Side-chain replacements in a minibinder against GDP-L-fucose synthase

The target is a sequence from the GDP-L-fucose synthase of a flowering plant (Mesangiospermae) and may represent only part of the enzyme. Its site spans helices and loops, with basic side chains, nonpolar patches and exposed backbone.

Target: MGDPSNGSALSFFSDKSAKIFVAGHRGLVGSAIVRKLHHLGFTNLVLRTHLELDLTRQNDVESFFATEKPRFVILAAAKVGGIHANNTYPADFISINLQIQTNVIDSSYRHGVSKLLFLGSSCIYPKFAPQPIPEDALLTGPLEPTNEWYAVAKIAGIKMCQAYRIQYNWDAISGMPTNLYGPNDNFHPENSHVLPALMRRFHEAKVKGAKEVVVWGLGVP

Starting binder, 93 residues: SLQEELEKLLKKQVKELNKFFDAFLKALKNAPKSEFKKKIEEYSPIFFALMQKAEFEVGDLGGLSDELEELADTVYEKIIKRFNKILDKYESQ

Initially, the binder's second helix meets target Leu28, Tyr181, Pro183 and the stretch from Gly81 to Ala85, while its third helix forms salt bridges with target Arg26, Arg35 and Lys79. All structures and binding outcomes here are computed, not measured. Each design is made from the running best, at first the starting binder.

The complex bearing Y76H is predicted to be far tighter than the starting one. Neither side chain at this third-helix position holds a steady target contact, so direct contacts do not explain the gain. Elsewhere, the backbone of binder Leu61 gains a hydrogen bond to target Tyr89, and binder Glu77 settles against target Arg26. The replacement is carried forward.

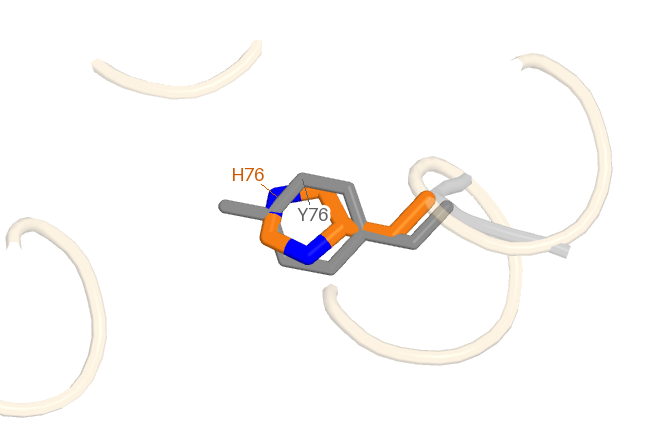
Y76H, with the old binder laid onto the new pose, the old side chain gray and the new orange; target residues, otherwise blue, are too distant to draw. Here and below, any dashes link polar atoms that lie close in one sampled model; the discussion ignores those that don't recur across predictions.

For L61R, the model predicts essentially unaltered binding. This loop residue loses its backbone hydrogen bond to target Tyr89, and the pose shifts, giving up contacts around target Pro183 at no evident net cost. The running best keeps leucine.

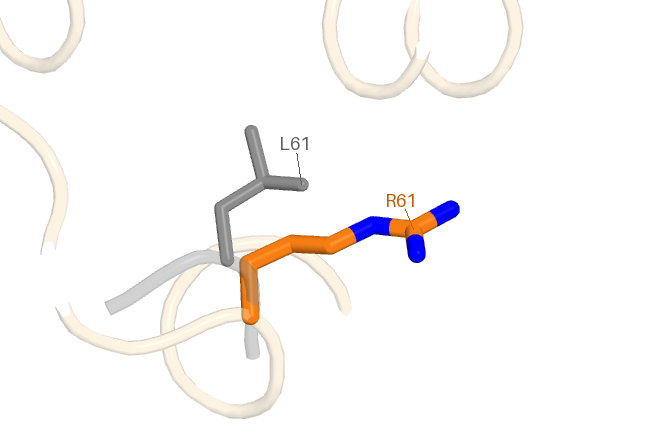
L61R, with no target residue near enough to draw.

With I46V, Q52T, L61V and D88L together, predicted affinity falls. Leucine cannot reproduce binder Asp88's salt bridge to target Arg35 or its hydrogen bond to target His39, a plausible cause, though binder Val61 also loses the bond to target Tyr89. The two second-helix positions have little or no target contact either way. None is kept.

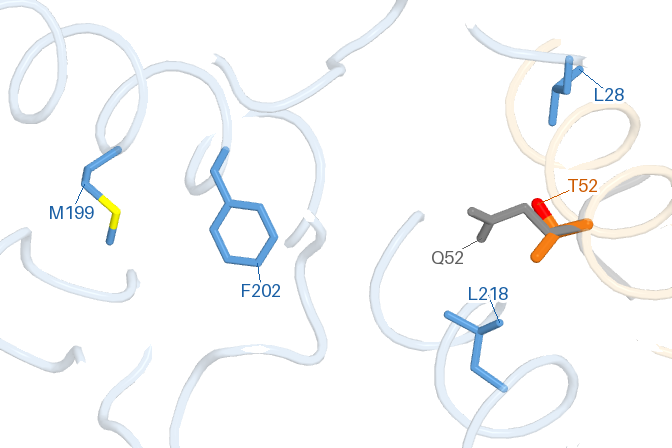
Q52T with target Leu28, Met199, Phe202 and Leu218.

The complex bearing L50K, D60S, E70H and E77I is expected to be far looser, and the set is dropped. No reliable structure emerges, so only the old contacts offer clues. Binder Leu50 has no steady partner, but binder Asp60 hydrogen-bonds to the target backbone at Gly82 and Ala85, and both glutamates pair with target Arg26. Removing these acids together probably undoes important anchors.

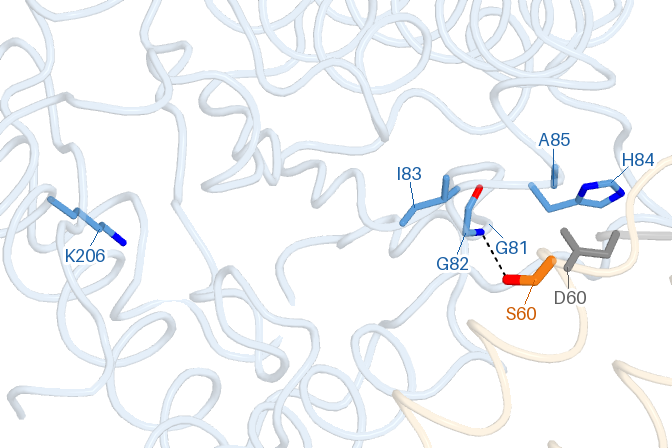
D60S with target Gly81 through Ala85 and Lys206.

Model output for E70D with N84F indicates improved binding, making this the running best. On the third helix, Asp70 preserves the contacts with target Arg26 and Leu51, while Phe84 reaches target Ser31 and Ala32 as well as Arg35. The ring's broader coverage may be responsible, but neither replacement is isolated, and the pose shifts, losing contacts with target Pro183.

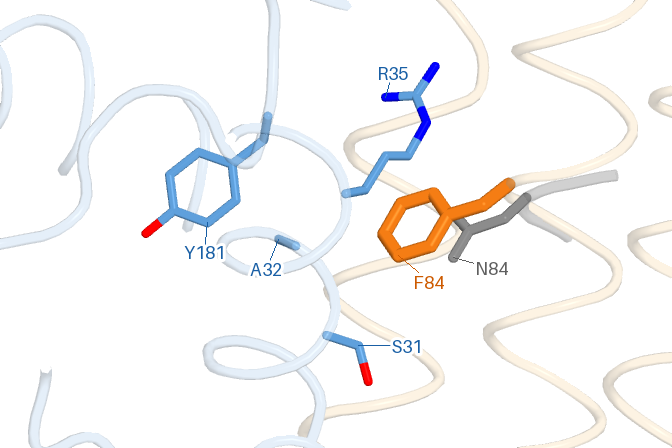
N84F with target Ser31, Ala32, Arg35 and Tyr181.

As a result of E16I and D73E, much predicted affinity is lost, and neither is retained. First-helix position 16 has no steady target contact before or after. Binder residue 73 goes from resting against target Arg26 to forming a salt bridge with it, while binder Glu69 loses its bridge to target Lys79, perhaps an unfavorable exchange.

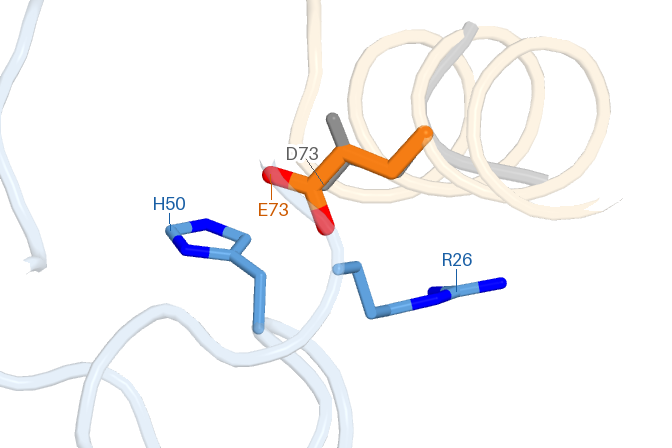
D73E with target Arg26 and His50.

A binder bearing E41D, F56L, E69R and F84N forms a looser modelled complex in a shifted pose and is set aside. Its Asp41 loses a faint contact with target Pro183, its Leu56 exchanges target Val80 and Gly82 for Cys123, and its Arg69 bonds to target His50 instead of Lys79. Its Asn84 gives up target Ser31 and Ala32. Any of these could contribute.

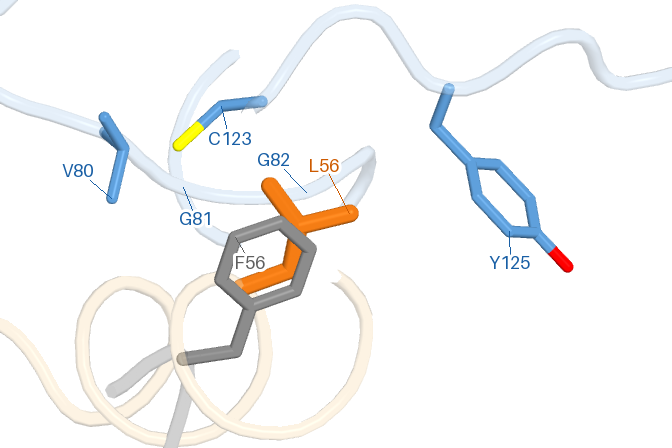
F56L with target Val80, Gly81, Gly82, Cys123 and Tyr125.

For F56M, computed binding is about the same. Methionine at this second-helix position still covers target Gly81 and Gly82, though not Val80, suggesting that a flexible nonpolar chain can stand in for the ring. Phenylalanine stays.

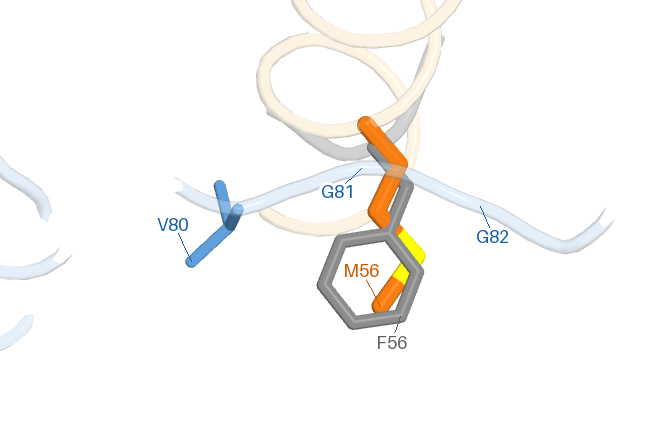
F56M with target Val80, Gly81 and Gly82.

With L17M, D70E, D73E and F84N, predicted affinity drops sharply, and the running best stands. Binder position 17 stays out of steady contact, and both glutamates form salt bridges to target Arg26. Binder Asn84 again surrenders target Ser31 and Ala32, which may explain part of the drop; the longer acids may also fit less well.

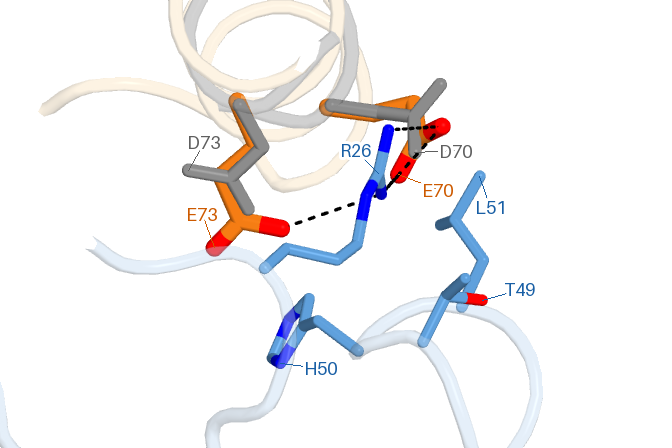
D70E and D73E with target Arg26, Thr49, His50 and Leu51.

The complex bearing F48V and D73E is predicted to be about as tight as the running best, which remains. Second-helix residue 48 trades target Leu28 and Leu180 for Tyr181, and binder Glu73 again pairs with target Arg26. Thus D73E does not always bring a loss, although the valine could be masking a cost.

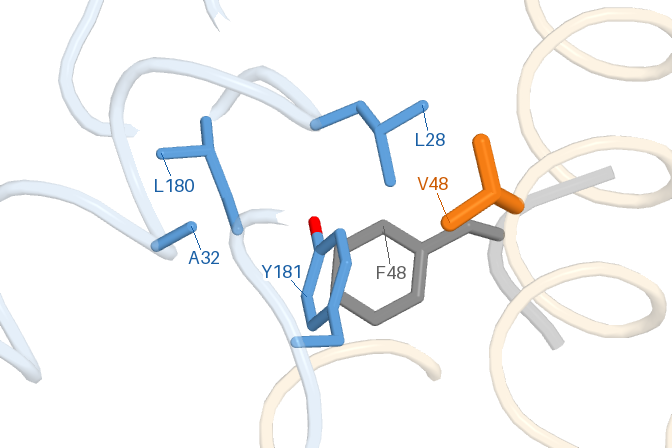
F48V with target Leu28, Ala32, Leu180 and Tyr181.

Model output for D88E shows impaired binding, so aspartate stays. Glutamate keeps the salt bridge to target Arg35 but loses the hydrogen bond to target His39, and binder Leu87 parts from that arginine. With charge unchanged, the extra methylene appears to spoil the local geometry.

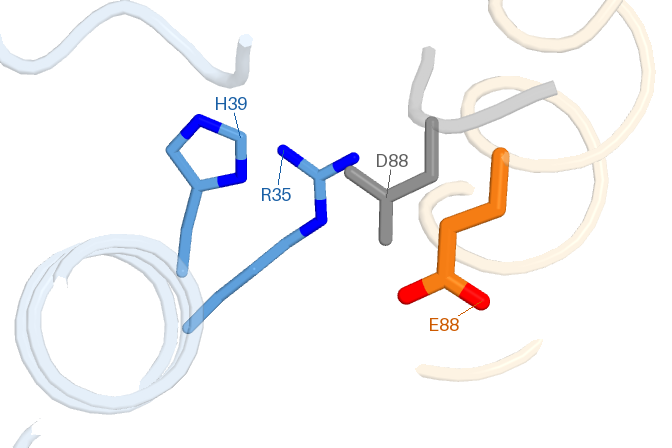
D88E with target Arg35 and His39.

As a result of P45Q, F48V, G62Y and L68Q, predicted affinity is gained, and all four enter the running best. In the binder's loop, Tyr62 lies against target Tyr89, which glycine only grazes. Binder residue 45 leaves target Tyr181 as binder Val48 and Phe47 meet it, and binder Lys37 and Ile40 return to target Pro183. Binder position 68 has no steady contact either way. The new packing may outweigh the loss of binder Leu61's hydrogen bond and binder Glu77's salt bridge, but no single replacement can be credited.

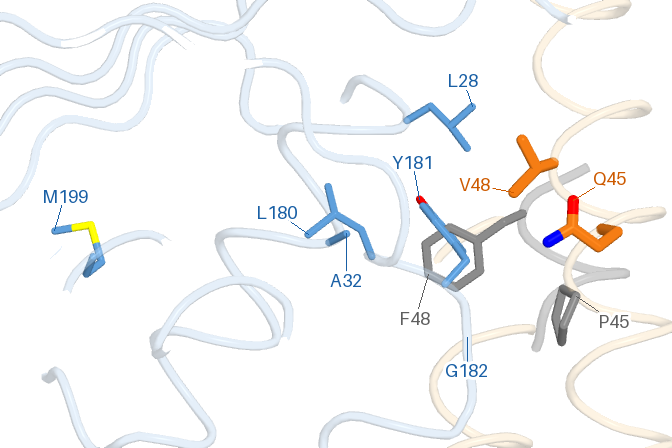
F48V and P45Q with target residues including Leu28, Leu180 and Tyr181.

The complex bearing F56Y is expected to be about as tight as the running best. Tyrosine covers target Val80, Gly81 and Gly82 as phenylalanine does, its hydroxyl apparently adding little. It is not adopted.

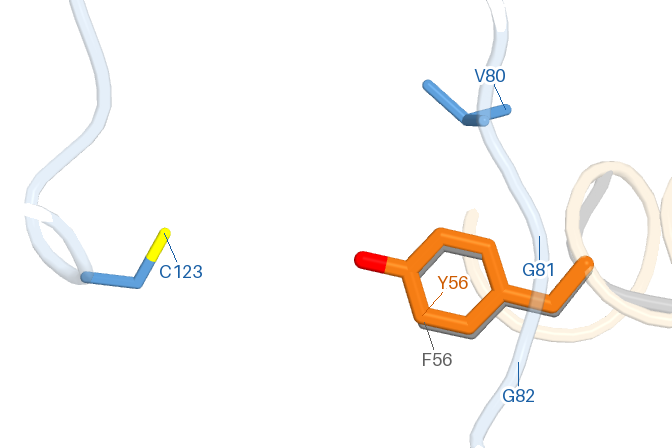
F56Y with target Val80, Gly81, Gly82 and Cys123.

For F56W with F84V, the model predicts weaker binding, and both are discarded. Tryptophan keeps the contacts with target Val80 through Gly82, whereas valine retains target Arg35 and Tyr181 but falls short of Ser31 and Ala32. The smaller side chain is the likelier cause, though tryptophan's bulk could also matter.

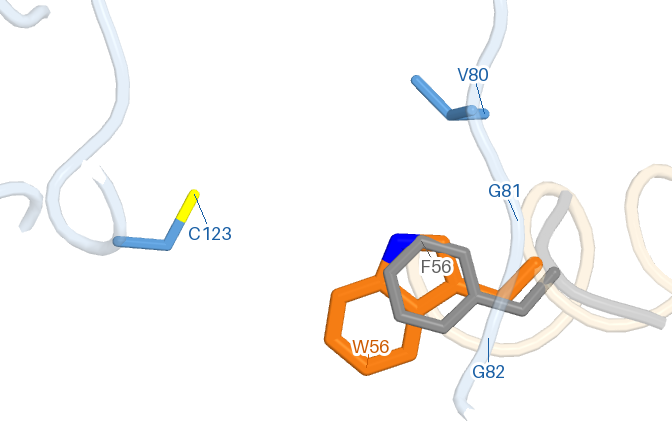
F56W with target Val80, Gly81, Gly82 and Cys123.

With E55D, F84Y, L87R and D88E, predicted affinity falls steeply, and none is kept. The shorter binder Asp55 loses a hydrogen bond to the backbone of target Leu28. Binder Tyr84 misses target Ser31 and Ala32, and binder Glu88 again misses target His39. A new salt bridge from binder Arg87 to target Asp185 seemingly cannot compensate.

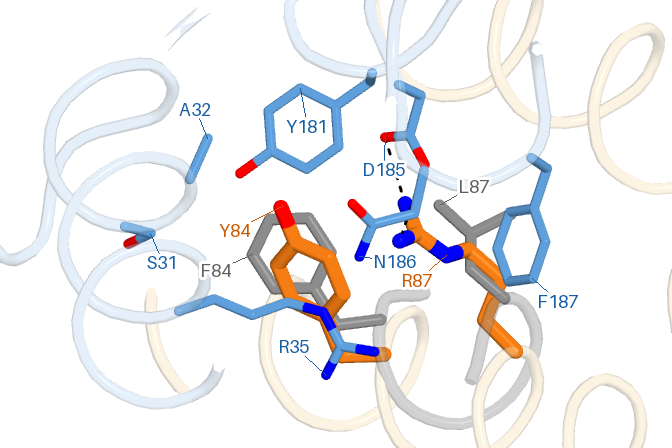
F84Y and L87R with target residues including Ser31, Ala32, Arg35 and Asp185.

The modelled complex bearing D60E, E69A, D70R and D73E is far looser, leaving the running best unchanged. Binder Arg70 puts a positive charge beside target Arg26 in place of a salt bridge, making repulsion a likely contributor. Binder Ala69 loses only marginal contacts, binder Glu73 still pairs with that arginine, and binder Glu60 even adds hydrogen bonds to target Gly82 and Tyr89.

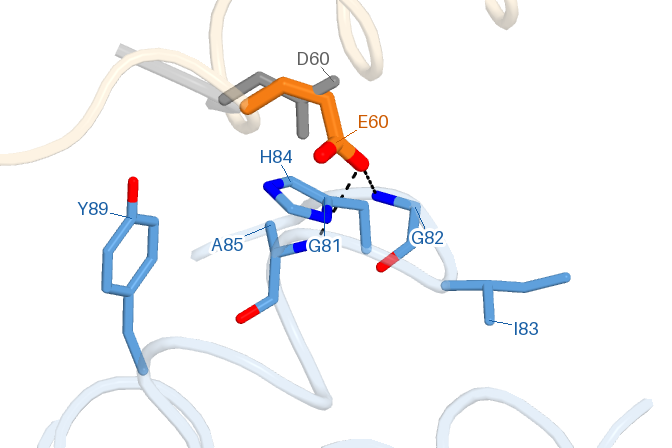
D60E with target Gly81 through Ala85 and Tyr89.

Model output for I40V, D60R, D70E and E77Q indicates greatly impaired binding and a shifted pose; the set is rejected. Binder Arg60 loses the bond to the backbone of target Ala85, plausibly because its side chain cannot accept hydrogen bonds as a carboxylate does. Binder Val40 no longer reaches target Pro183, which may add to the loss, while binder Glu70 and Gln77 both still engage target Arg26.

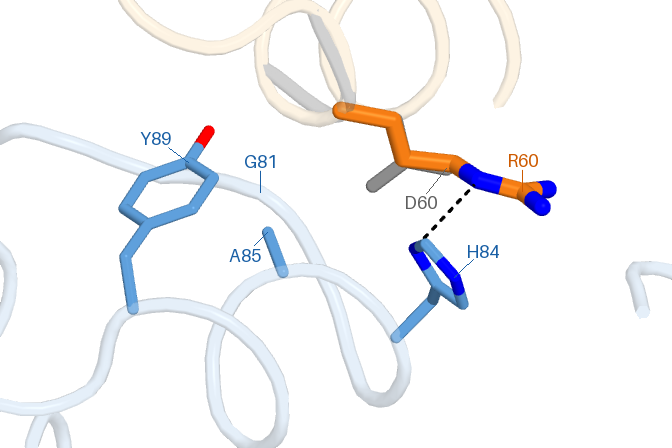
D60R, with the old binder laid onto the new pose, beside target Gly81, His84, Ala85 and Tyr89.

As a result of F36Y, predicted affinity is neither appreciably gained nor lost. Neither ring at this second-helix position makes lasting contact with the target, and phenylalanine is retained.

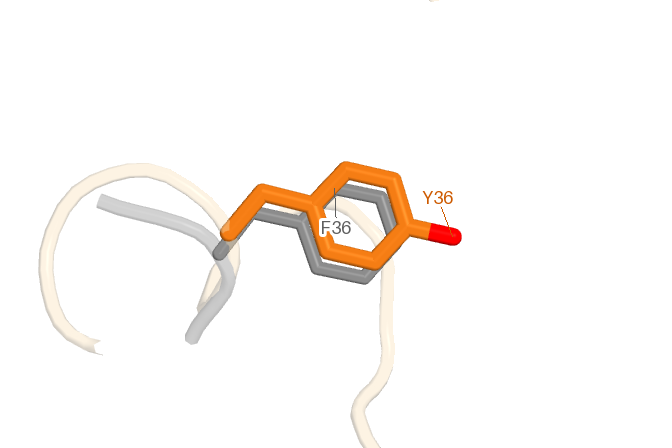
F36Y, with no target residue near enough to draw.

The best design overall carries P45Q, F48V, G62Y, L68Q, E70D, Y76H and N84F. It is predicted to bind far better than the starting binder, with a confidently modelled interface.

Final binder: SLQEELEKLLKKQVKELNKFFDAFLKALKNAPKSEFKKKIEEYSQIFVALMQKAEFEVGDLYGLSDEQEDLADTVHEKIIKRFFKILDKYESQ

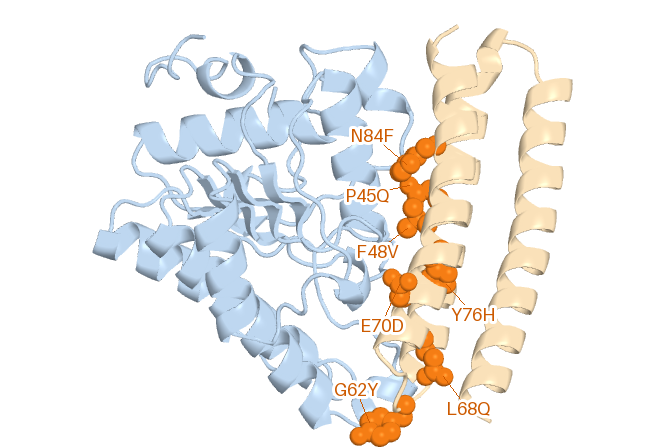
The final complex, with the target pale blue, the binder pale orange and side chains that differ from the start as orange spheres.

The predictions favor a third helix that presents acids to the target's arginines: binder Asp70 and Asp73 to target Arg26, and binder Asp88 and Glu91 to target Arg35. Length matters at binder position 88, where aspartate also bonds to target His39. The favored designs have phenylalanine at binder position 84, spanning target Ser31, Ala32 and Arg35, and histidine rather than tyrosine at 76, for reasons its contacts leave open.

On the second helix and adjoining loop, the predictions favor phenylalanine, tyrosine or methionine at 56 over target Gly81 and Gly82, and hydrogen-bond acceptors such as binder Glu55 and Asp60 facing target backbone. Nonpolar side chains at binder positions 40, 47 and 48 cover target Pro183 and Tyr181, and a ring at 62 meets target Tyr89. The clearest replacement to avoid is D88E. On the less direct evidence of combined replacements, the predictions also disfavor arginine at binder position 60 or 70, removal of several interface acids at once, and smaller or more polar side chains at 84.